Designing a minibinder against a bacterial HicB family protein

The target, a HicB family protein from bacteria: MQIKDYLNLPYSIITKKIHDESGVYYYAQVKELDGCQSSGETLEEVYTNIYEAMEGWIEAKLENGFTIPMPQDENNYSGKFLLRLPKSLHKELALNAEHEGVSLNQYVLYRLS

The starting design, a helical minibinder of 80 residues: GLTIKEKDKLIRKYRKELQRLAAKMFAAIEEGDKAKAKELANQLDALQESIPPEVEAFVNDHFEKFMFDMFEEAQEKLAQ

A model of the two together, with the target as the first chain:
Amino acid sequence: MQIKDYLNLPYSIITKKIHDESGVYYYAQVKELDGCQSSGETLEEVYTNIYEAMEGWIEAKLENGFTIPMPQDENNYSGKFLLRLPKSLHKELALNAEHEGVSLNQYVLYRLS
Amino acid sequence: GLTIKEKDKLIRKYRKELQRLAAKMFAAIEEGDKAKAKELANQLDALQESIPPEVEAFVNDHFEKFMFDMFEEAQEKLAQ
Repeated sequence: MQIKDYLNLPYSIITKKIHDESGVYYYAQVKELDGCQSSGETLEEVYTNIYEAMEGWIEAKLENGFTIPMPQDENNYSGKFLLRLPKSLHKELALNAEHEGVSLNQYVLYRLS
Repeated sequence: GLTIKEKDKLIRKYRKELQRLAAKMFAAIEEGDKAKAKELANQLDALQESIPPEVEAFVNDHFEKFMFDMFEEAQEKLAQ
């Protein structure tokens, strides 16, 4: 499999908002890929940066003949379900996602993490 | 002090360089090329010592996890 094929797999990205001596920022890690983590000033930046980190993590392993862990639990769960929402909540989530510069799906994942 | 954006750029730079050197070092160990493995280990040590204190904790956390993952795979290959 090529790097792009791995980037399309349903790896678990855990995102947190951090407030520390450096200020306020976002941290993300890929659960299945130990040491694959990144940060960013905005939610949009950290999602971009974590995929860059995944690419580098996978590239280093593939170029040197190492294996890439597969996402956990993919055989038991599709990662998809239908959620029906009041129109006002749907609008609120969509507007917040736009404000943060991420997709609606990404914003919901951030809120549930 | 560094801004959050400057810290993030440094973290991403060191992460990429450390990952590349570590993967090459373990590959050299598996090939039995002790001289190459030692050279790469020295380069890793030098790079790690160059990490600015402001980002050291974040960079080392990533590096240690990546190194442990590489070590576990190498041990599994030896058990075969």

The site on the target includes strands bearing Tyr25, Tyr27 and Gln37 to Gly40, a loop around Gly35, and a helical stretch from Glu45 to Asn64 that leads into Phe66 and Thr67. Helices between His90 and Leu112 supply most of the rest. All structures and effects on binding here are computed, not measured, and reflect how a structure prediction model judges the interface. Each variant is built from the current lead and compared with it. The first lead is the starting design, which the model cannot place reliably on the target.

The first variant changes lysine 24 to glutamine in helix 1 of the binder. With the lead's placement uncertain, the lysine has no known partner. Predicted binding is essentially unchanged. The variant is just as hard to place, so removing this charge tells us little about the interface, and the swap is dropped.

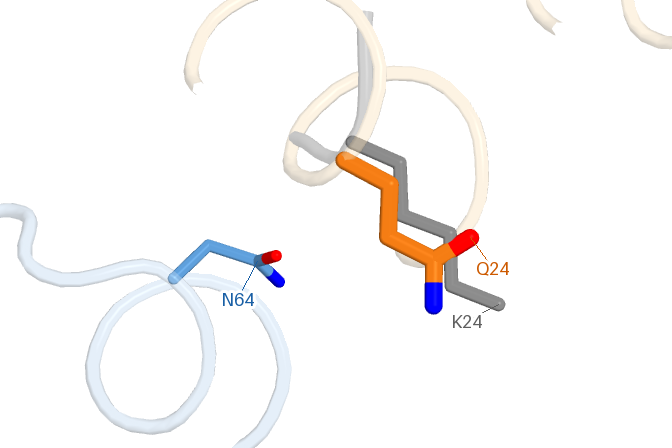
Lysine 24 to glutamine near target Asn64, with the old side chain gray, the new one orange and the target residue blue. Only one of the repeated predictions is pictured each time, with dashes for its possible hydrogen bonds; a bond that most other predictions lack is treated as absent in the text.

Next come arginine 12 to tyrosine and alanine 27 to methionine in helix 1, with phenylalanine 66 to tryptophan in helix 3. Again the old residues have no dependable contacts. The modelled interaction gets weaker, and the starting design stays. Added bulk may be a burden, but without a trustworthy pose no single swap can be blamed.

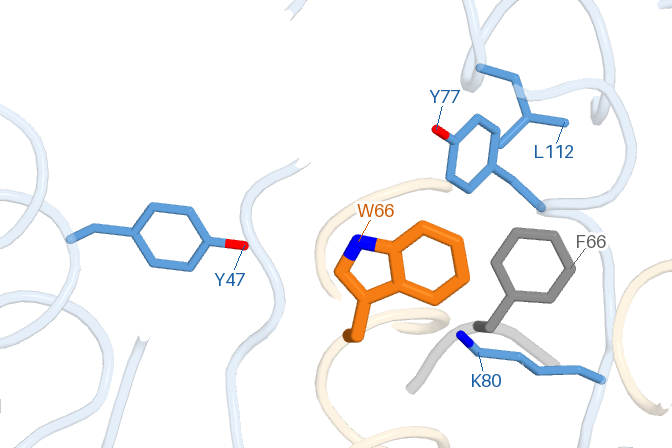
Phenylalanine 66 to tryptophan, with the binders superimposed beside target Tyr47, Tyr77, Lys80 and Leu112.

Another variant replaces lysines whose partners are likewise unknown: lysine 7 to glutamate in helix 1, and lysine 65 to isoleucine and lysine 77 to glutamine in helix 3. Predicted binding is reduced, so none is kept. The binder becomes more negative, but its position remains unsettled and no contacts explain the loss.

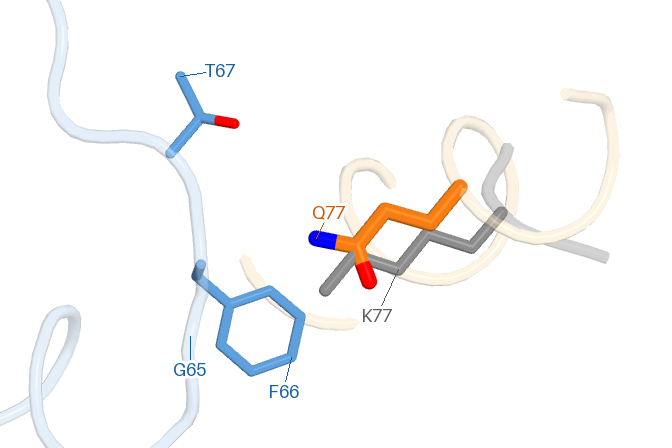
Lysine 77 to glutamine, with the binders superimposed beside target Gly65, Phe66 and Thr67.

Still on the starting design, take arginine 12 to leucine in helix 1 and histidine 62 to serine in helix 3. The modelled interaction gets much stronger, and this variant becomes the current lead. The binder now has a well-defined position. Its Leu12 rests against target Glu52, and its Ser62 hydrogen bonds to the backbone of target Gly35. A small hydroxyl side chain plausibly lets helix 3 approach the loop closely, while a residue shorter than arginine may fit better against the target helix. The swaps arrive together, so the credit cannot be divided.

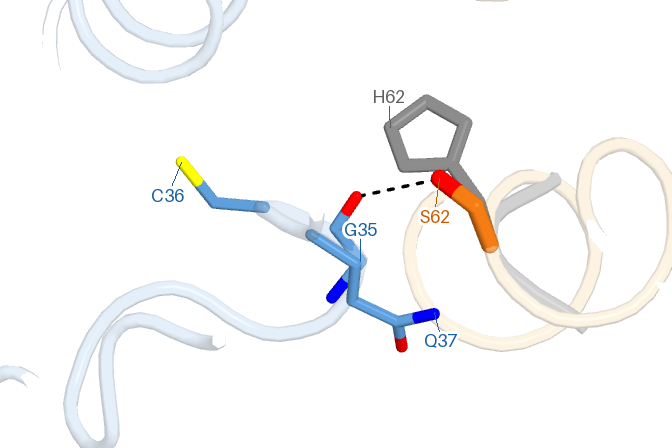
Histidine 62 to serine beside target Gly35, Cys36 and Gln37.

Now consider alanine 23 to methionine in helix 1, with phenylalanine 66 to tyrosine and aspartate 69 to glutamate in helix 3. The alanine lies against target Ala60 and Asn64, and the phenylalanine against target Trp57 and Lys61. The aspartate also touches that tryptophan and forms a salt bridge with that lysine, while sitting near the like charge of target Asp34. Predicted binding is sharply reduced, and the lead stands. The variant can no longer be placed with confidence. Every swap enlarges a side chain already touching the target, so crowding is a reasonable guess.

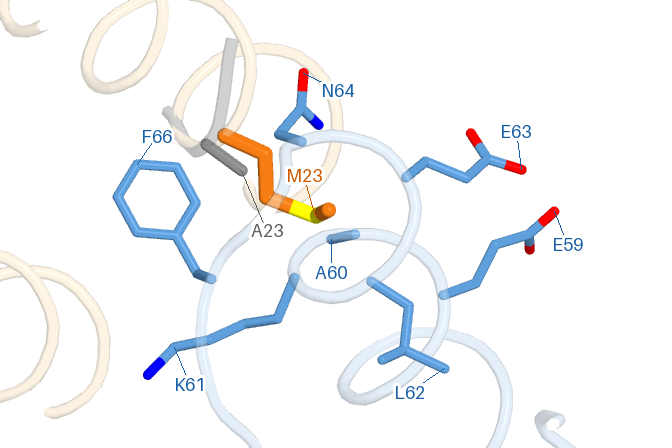
Alanine 23 to methionine, with the binders superimposed beside target Glu59 to Asn64 and Phe66.

The following variant combines lysine 5 to arginine in helix 1 with phenylalanine 58 to asparagine and glutamate 73 to tyrosine in helix 3. The lysine forms salt bridges with target Glu41 and Glu45, and the phenylalanine covers target Tyr27, Gln37 and Ser38. The glutamate pairs with target Lys61, touches target Phe66, and hydrogen bonds to the side chain and backbone of target Thr67. The result is a far weaker modelled interaction with no reliable pose, and the swaps are discarded. Tyrosine cannot reproduce the glutamate's charged network, which is a plausible cause, though the other swaps may contribute.

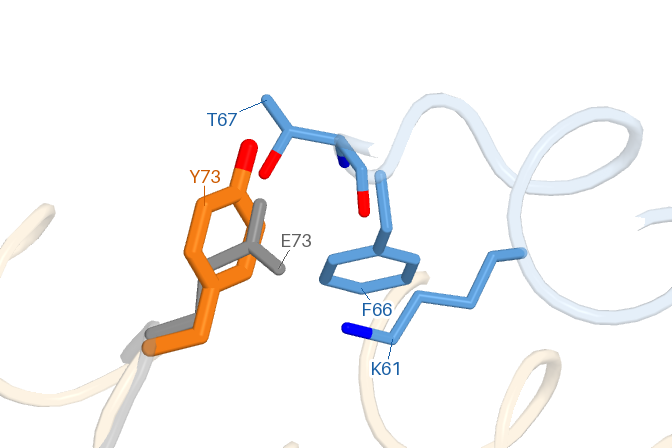
Glutamate 73 to tyrosine, with the binders superimposed beside target Lys61, Phe66 and Thr67.

Phenylalanine 66 to isoleucine is then tried alone, replacing the helix 3 ring that leans on target Trp57 and Lys61. Predicted binding is greatly reduced, so phenylalanine stays. The pose becomes uncertain, and this time one swap is responsible. A flat ring probably fits against the tryptophan and the lysine's carbon chain in a way that a branched side chain cannot. The tyrosine and tryptophan variants also lost ground, which is consistent with a need for this particular shape, although both carried other swaps.

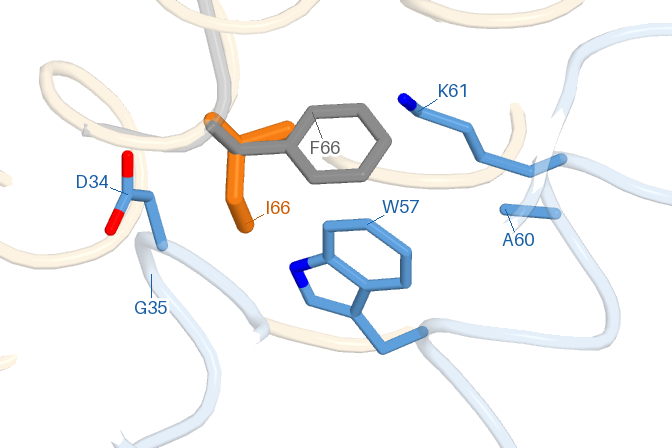
Phenylalanine 66 to isoleucine, with the binders superimposed beside target Asp34, Gly35, Trp57, Ala60 and Lys61.

In helix 2, lysine 38 to glutamine alters a residue with no consistent target contact. The modelled interaction gets stronger, and the swap enters the current lead. Binder Gln38 hydrogen bonds to target Gln106 and lies against target Leu109. The pose also shifts, bringing binder Phe26 onto target Val108 and Leu112, and binder Ala27 onto target Asn64. A neutral amide probably suits this partly hydrophobic surface better than a charge, and some of the benefit may come from the shift.

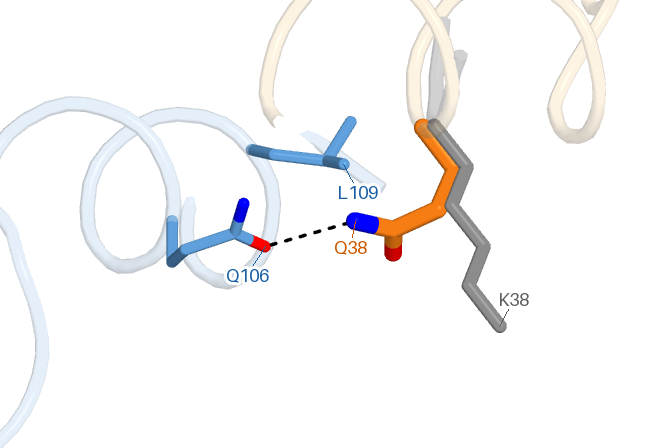
Lysine 38 to glutamine, with the binders superimposed beside target Gln106 and Leu109.

The next set is arginine 15 to glutamine and glutamate 30 to leucine in helix 1, plus phenylalanine 63 to histidine in helix 3. The arginine hydrogen bonds to the backbone of target Gln37 and touches target Ala53. The glutamate only grazes target Phe66, as the phenylalanine does target Asn105. Predicted binding is improved, and all three swaps are carried forward. In the binder, Gln15 keeps the backbone bond, Leu30 settles against target Phe66, and His63 hydrogen bonds to target Asn105. Binder Leu12 also gains target Asn49 and Ala53, although binder Asp8 nears the like charge of target Glu45 and binder Ala74 eases off target Leu112. The likely theme is matched chemistry, hydrophobic against aromatic and polar against amide, but no swap is isolated.

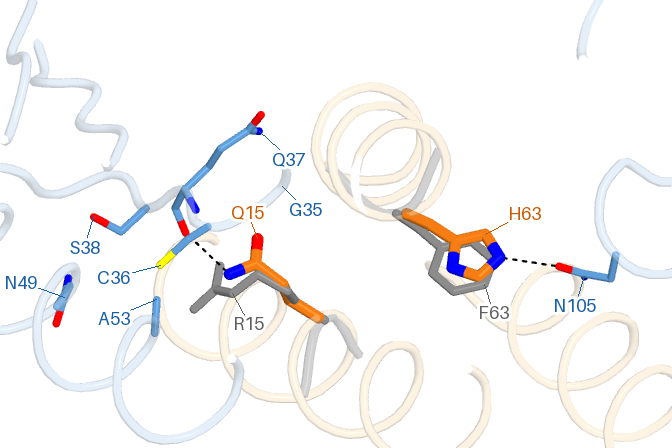
Arginine 15 to glutamine and phenylalanine 63 to histidine, with target Gly35 to Ser38, Asn49, Ala53 and Asn105.

Alanine 74 to serine adds a hydroxyl in helix 3, where the alanine just brushes target Leu112. The modelled interaction holds about steady, and alanine is retained. The serine makes only glancing contact with target Phe66 and Leu112, apparently finding no hydrogen bond partner there.

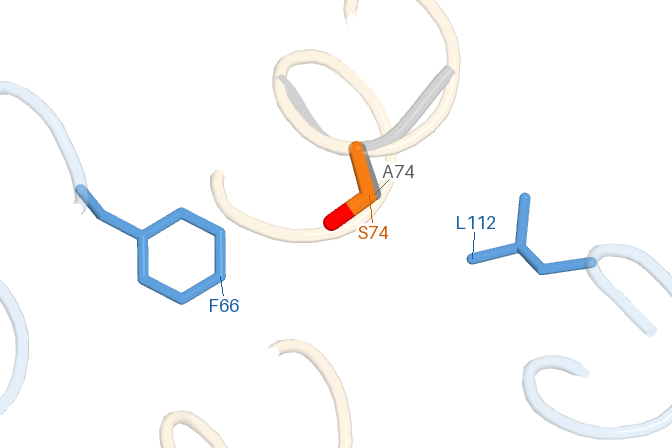
Alanine 74 to serine beside target Phe66 and Leu112.

Also in helix 3, phenylalanine 68 to glycine is paired with aspartate 69 to serine. The ring contacts target His90, Leu93 and Leu104, and the aspartate bridges to target Lys61 near target Asp34. Predicted binding is about the same, leaving the lead in place. Binder Gly68 hardly reaches the target, while Ser69 hydrogen bonds to target Lys61. Target His90 loses its bond to binder Glu72 but gains contact with binder Lys65. The ring seems dispensable, and losing the salt bridge may be offset by relief of the repulsion between aspartates.

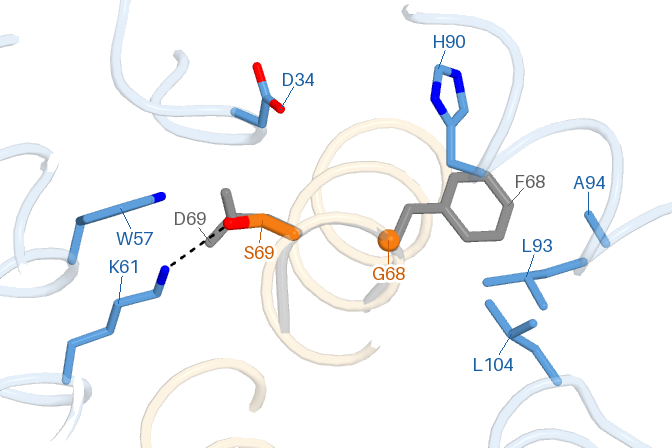
Phenylalanine 68 to glycine and aspartate 69 to serine, with target Asp34, Trp57, Lys61, His90, Leu93 and Leu104.

Aspartate 8 to alanine in helix 1 comes with phenylalanine 58 to glutamine in helix 3. The aspartate hydrogen bonds to target Ser39 near the negative target Glu45, and the ring lies across target Tyr27, Gln37 and Ser38. There is no clear change in predicted binding, and neither swap is adopted. Binder Ala8 still touches target Ser39, and Gln58 hydrogen bonds to target Tyr25 and Ser39. Elsewhere, binder Lys16 gains a salt bridge to target Glu52, while binder Gln19 leaves target Trp57. Polar contacts can apparently stand in for the ring on these strands.

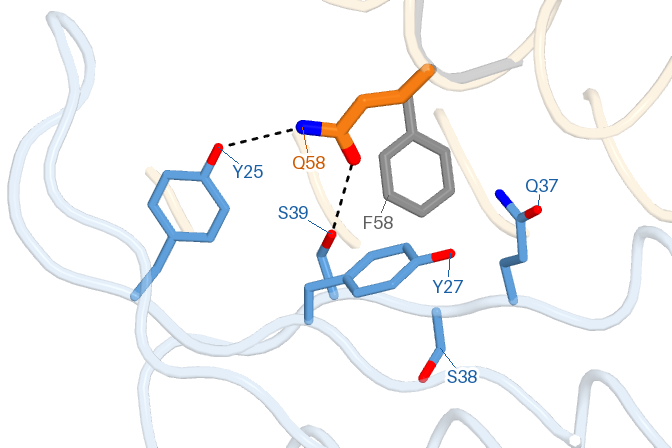
Phenylalanine 58 to glutamine beside target Tyr25, Tyr27, Gln37, Ser38 and Ser39.

Glutamate 64 to lysine reverses a charge in helix 3, on a side chain resting against target Leu104. The modelled interaction is neither clearly stronger nor weaker, so the lead keeps glutamate. The lysine touches the same leucine, and binder Phe71 picks up target Leu89. The contact at position 64 probably uses the carbon chain that both residues offer.

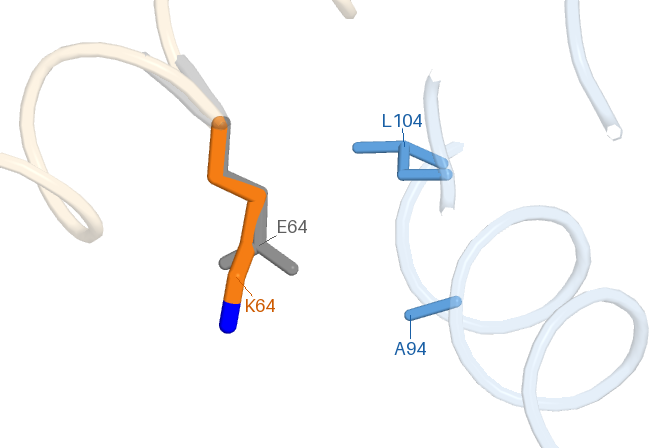
Glutamate 64 to lysine beside target Ala94 and Leu104.

Back in helix 1, leucine 12 to histidine replaces a side chain nestled against target Asn49, Glu52 and Ala53. Predicted binding is roughly unchanged, and leucine remains. The histidine keeps only the contact with target Glu52, while binder Glu72 comes to rest against target His90. Leucine's broader contact thus seems inessential, which suggests that the earlier gain owed more to removing arginine or to the swap at position 62.

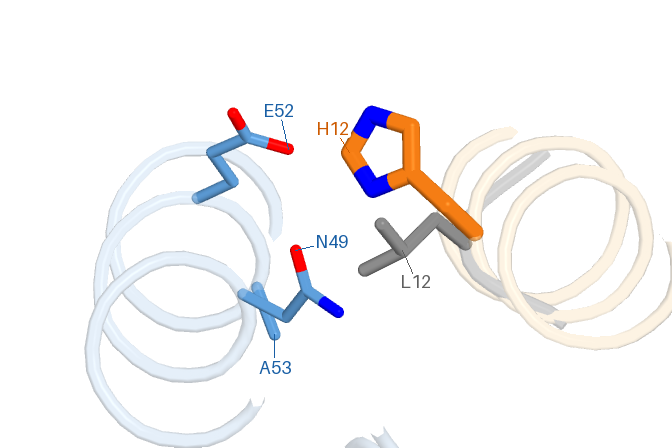
Leucine 12 to histidine beside target Asn49, Glu52 and Ala53.

Phenylalanine 68 to alanine and phenylalanine 71 to tyrosine alter neighboring rings on helix 3. The first touches target His90, Leu93 and Leu104, and the second target Leu93, Val108, Arg111 and Leu112. The modelled interaction stays level, and the lead is unaltered. Binder Tyr71 keeps the same partners, so there appears to be room for its hydroxyl. Binder Ala68 touches target Leu89 and His90, and that histidine again trades its bond to binder Glu72 for contact with binder Lys65.

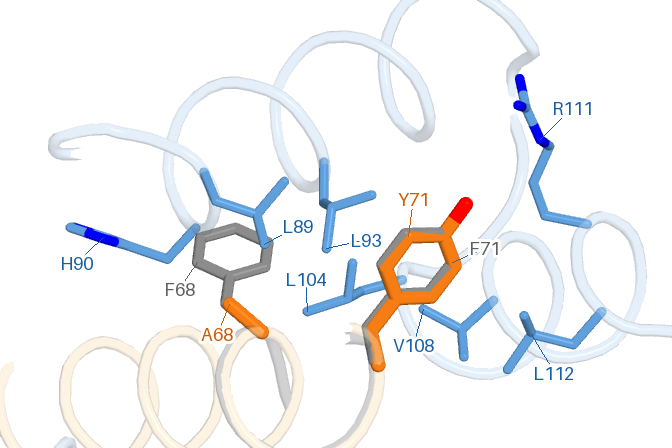
Phenylalanine 71 to tyrosine and phenylalanine 68 to alanine, with target Leu89, His90, Leu93, Leu104, Val108, Arg111 and Leu112.

Now take lysine 24 to arginine in helix 1, with phenylalanine 68 to isoleucine and glutamate 73 to arginine in helix 3. The lysine skims target Asn64, the ring sits on the patch around target Leu93, and the glutamate holds target Lys61, Phe66 and Thr67. Predicted binding is reduced, and the variant is set aside. Binder Arg24 has no lasting partner, and Ile68 still touches target His90 and Leu93. Binder Arg73 retains only target Phe66, losing the salt bridge and hydrogen bonds, and contacts around binder Gln19 and Ala23 rearrange. Since positions 24 and 68 have tolerated other swaps, the charge reversal beside target Lys61 is the likeliest cause.

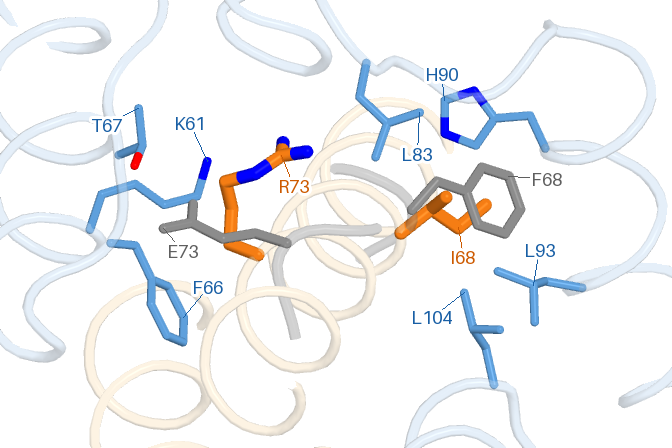
Phenylalanine 68 to isoleucine and glutamate 73 to arginine, with target Lys61, Phe66, Thr67, His90, Leu93 and Leu104.

Phenylalanine 68 to asparagine, on its own, puts an amide where the ring meets target His90, Leu93 and Leu104. The modelled interaction is much as before, and the swap is not kept. The asparagine hydrogen bonds to the backbone of target His90. Binder Glu64 gains a salt bridge to target Lys91 and contact with target Ala94, while binder Glu72 lets go of target Leu85 and His90. These gains and losses may cancel.

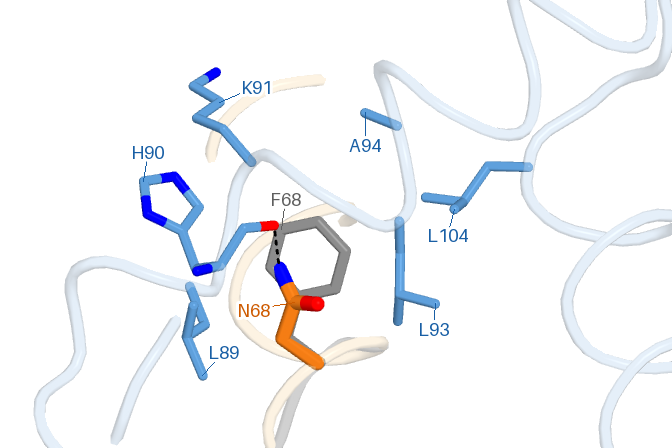
Phenylalanine 68 to asparagine beside target Leu89, His90, Lys91, Leu93, Ala94 and Leu104.

Lysine 16 to asparagine in helix 1 is combined with phenylalanine 68 to threonine in helix 3. The lysine lies at the fringe of target Gly56 and Glu59, and the ring has the partners just described. Predicted binding is effectively unchanged, so the lead holds. Binder Asn16 remains peripheral, and Thr68 contacts target Leu89, His90 and Leu93. Binder Glu64 and Lys65 reach target Ala94 and His90 respectively, perhaps making up for the lost bond between binder Glu72 and that histidine.

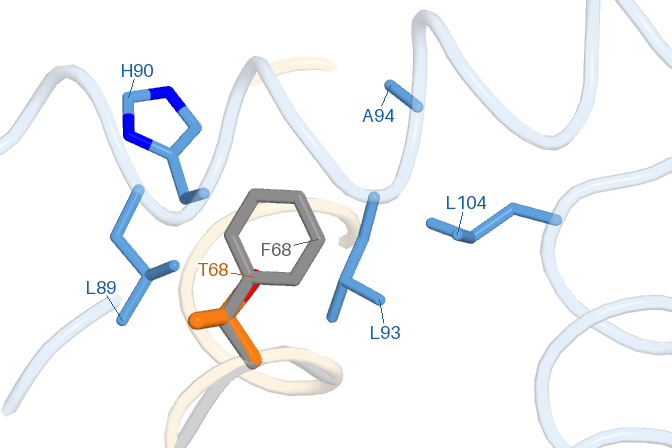
Phenylalanine 68 to threonine beside target Leu89, His90, Leu93, Ala94 and Leu104.

The best design overall carries Leu12, Gln15, Leu30, Gln38, Ser62 and His63. Its interface is confidently modelled, and its predicted binding is greatly improved over the start. Its sequence is: GLTIKEKDKLILKYQKELQRLAAKMFAAILEGDKAKAQELANQLDALQESIPPEVEAFVNDSHEKFMFDMFEEAQEKLAQ

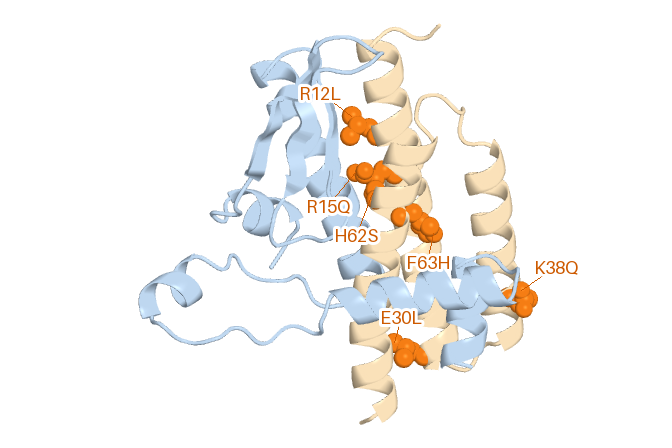
The whole final complex, with the target pale blue, the binder pale orange and the side chains that differ from the start as orange spheres.

The predictions favor a binder that holds the region around target Trp57 and Lys61 closely. The clearest preference is phenylalanine at binder position 66. Glutamate at 73, bonded to target Lys61 and Thr67, also appears important, though it was changed only alongside other swaps. Glutamine at 38 is favored over lysine beside target Gln106 and Leu109. Grouped swaps support serine at 62 and glutamine at 15 against the backbone of target Gly35 and Gln37, leucine at 30 against target Phe66, and histidine at 63 beside target Asn105. Position 12 accepts leucine or histidine. Binder Phe26 and an aromatic ring at 71 cover target Val108 and Leu112, although neither ring was removed to test its worth.

Binder position 68 accepts glycine, alanine, asparagine or threonine despite the ring's many contacts, and positions 8, 16, 58, 64, 69 and 74 each tolerate at least one alternative. The predictions argue against replacing the binder's Phe66 and, less certainly, against putting a positive or aromatic residue at 73, enlarging positions 23, 66 and 69 together, or pairing arginine at 12 with histidine at 62.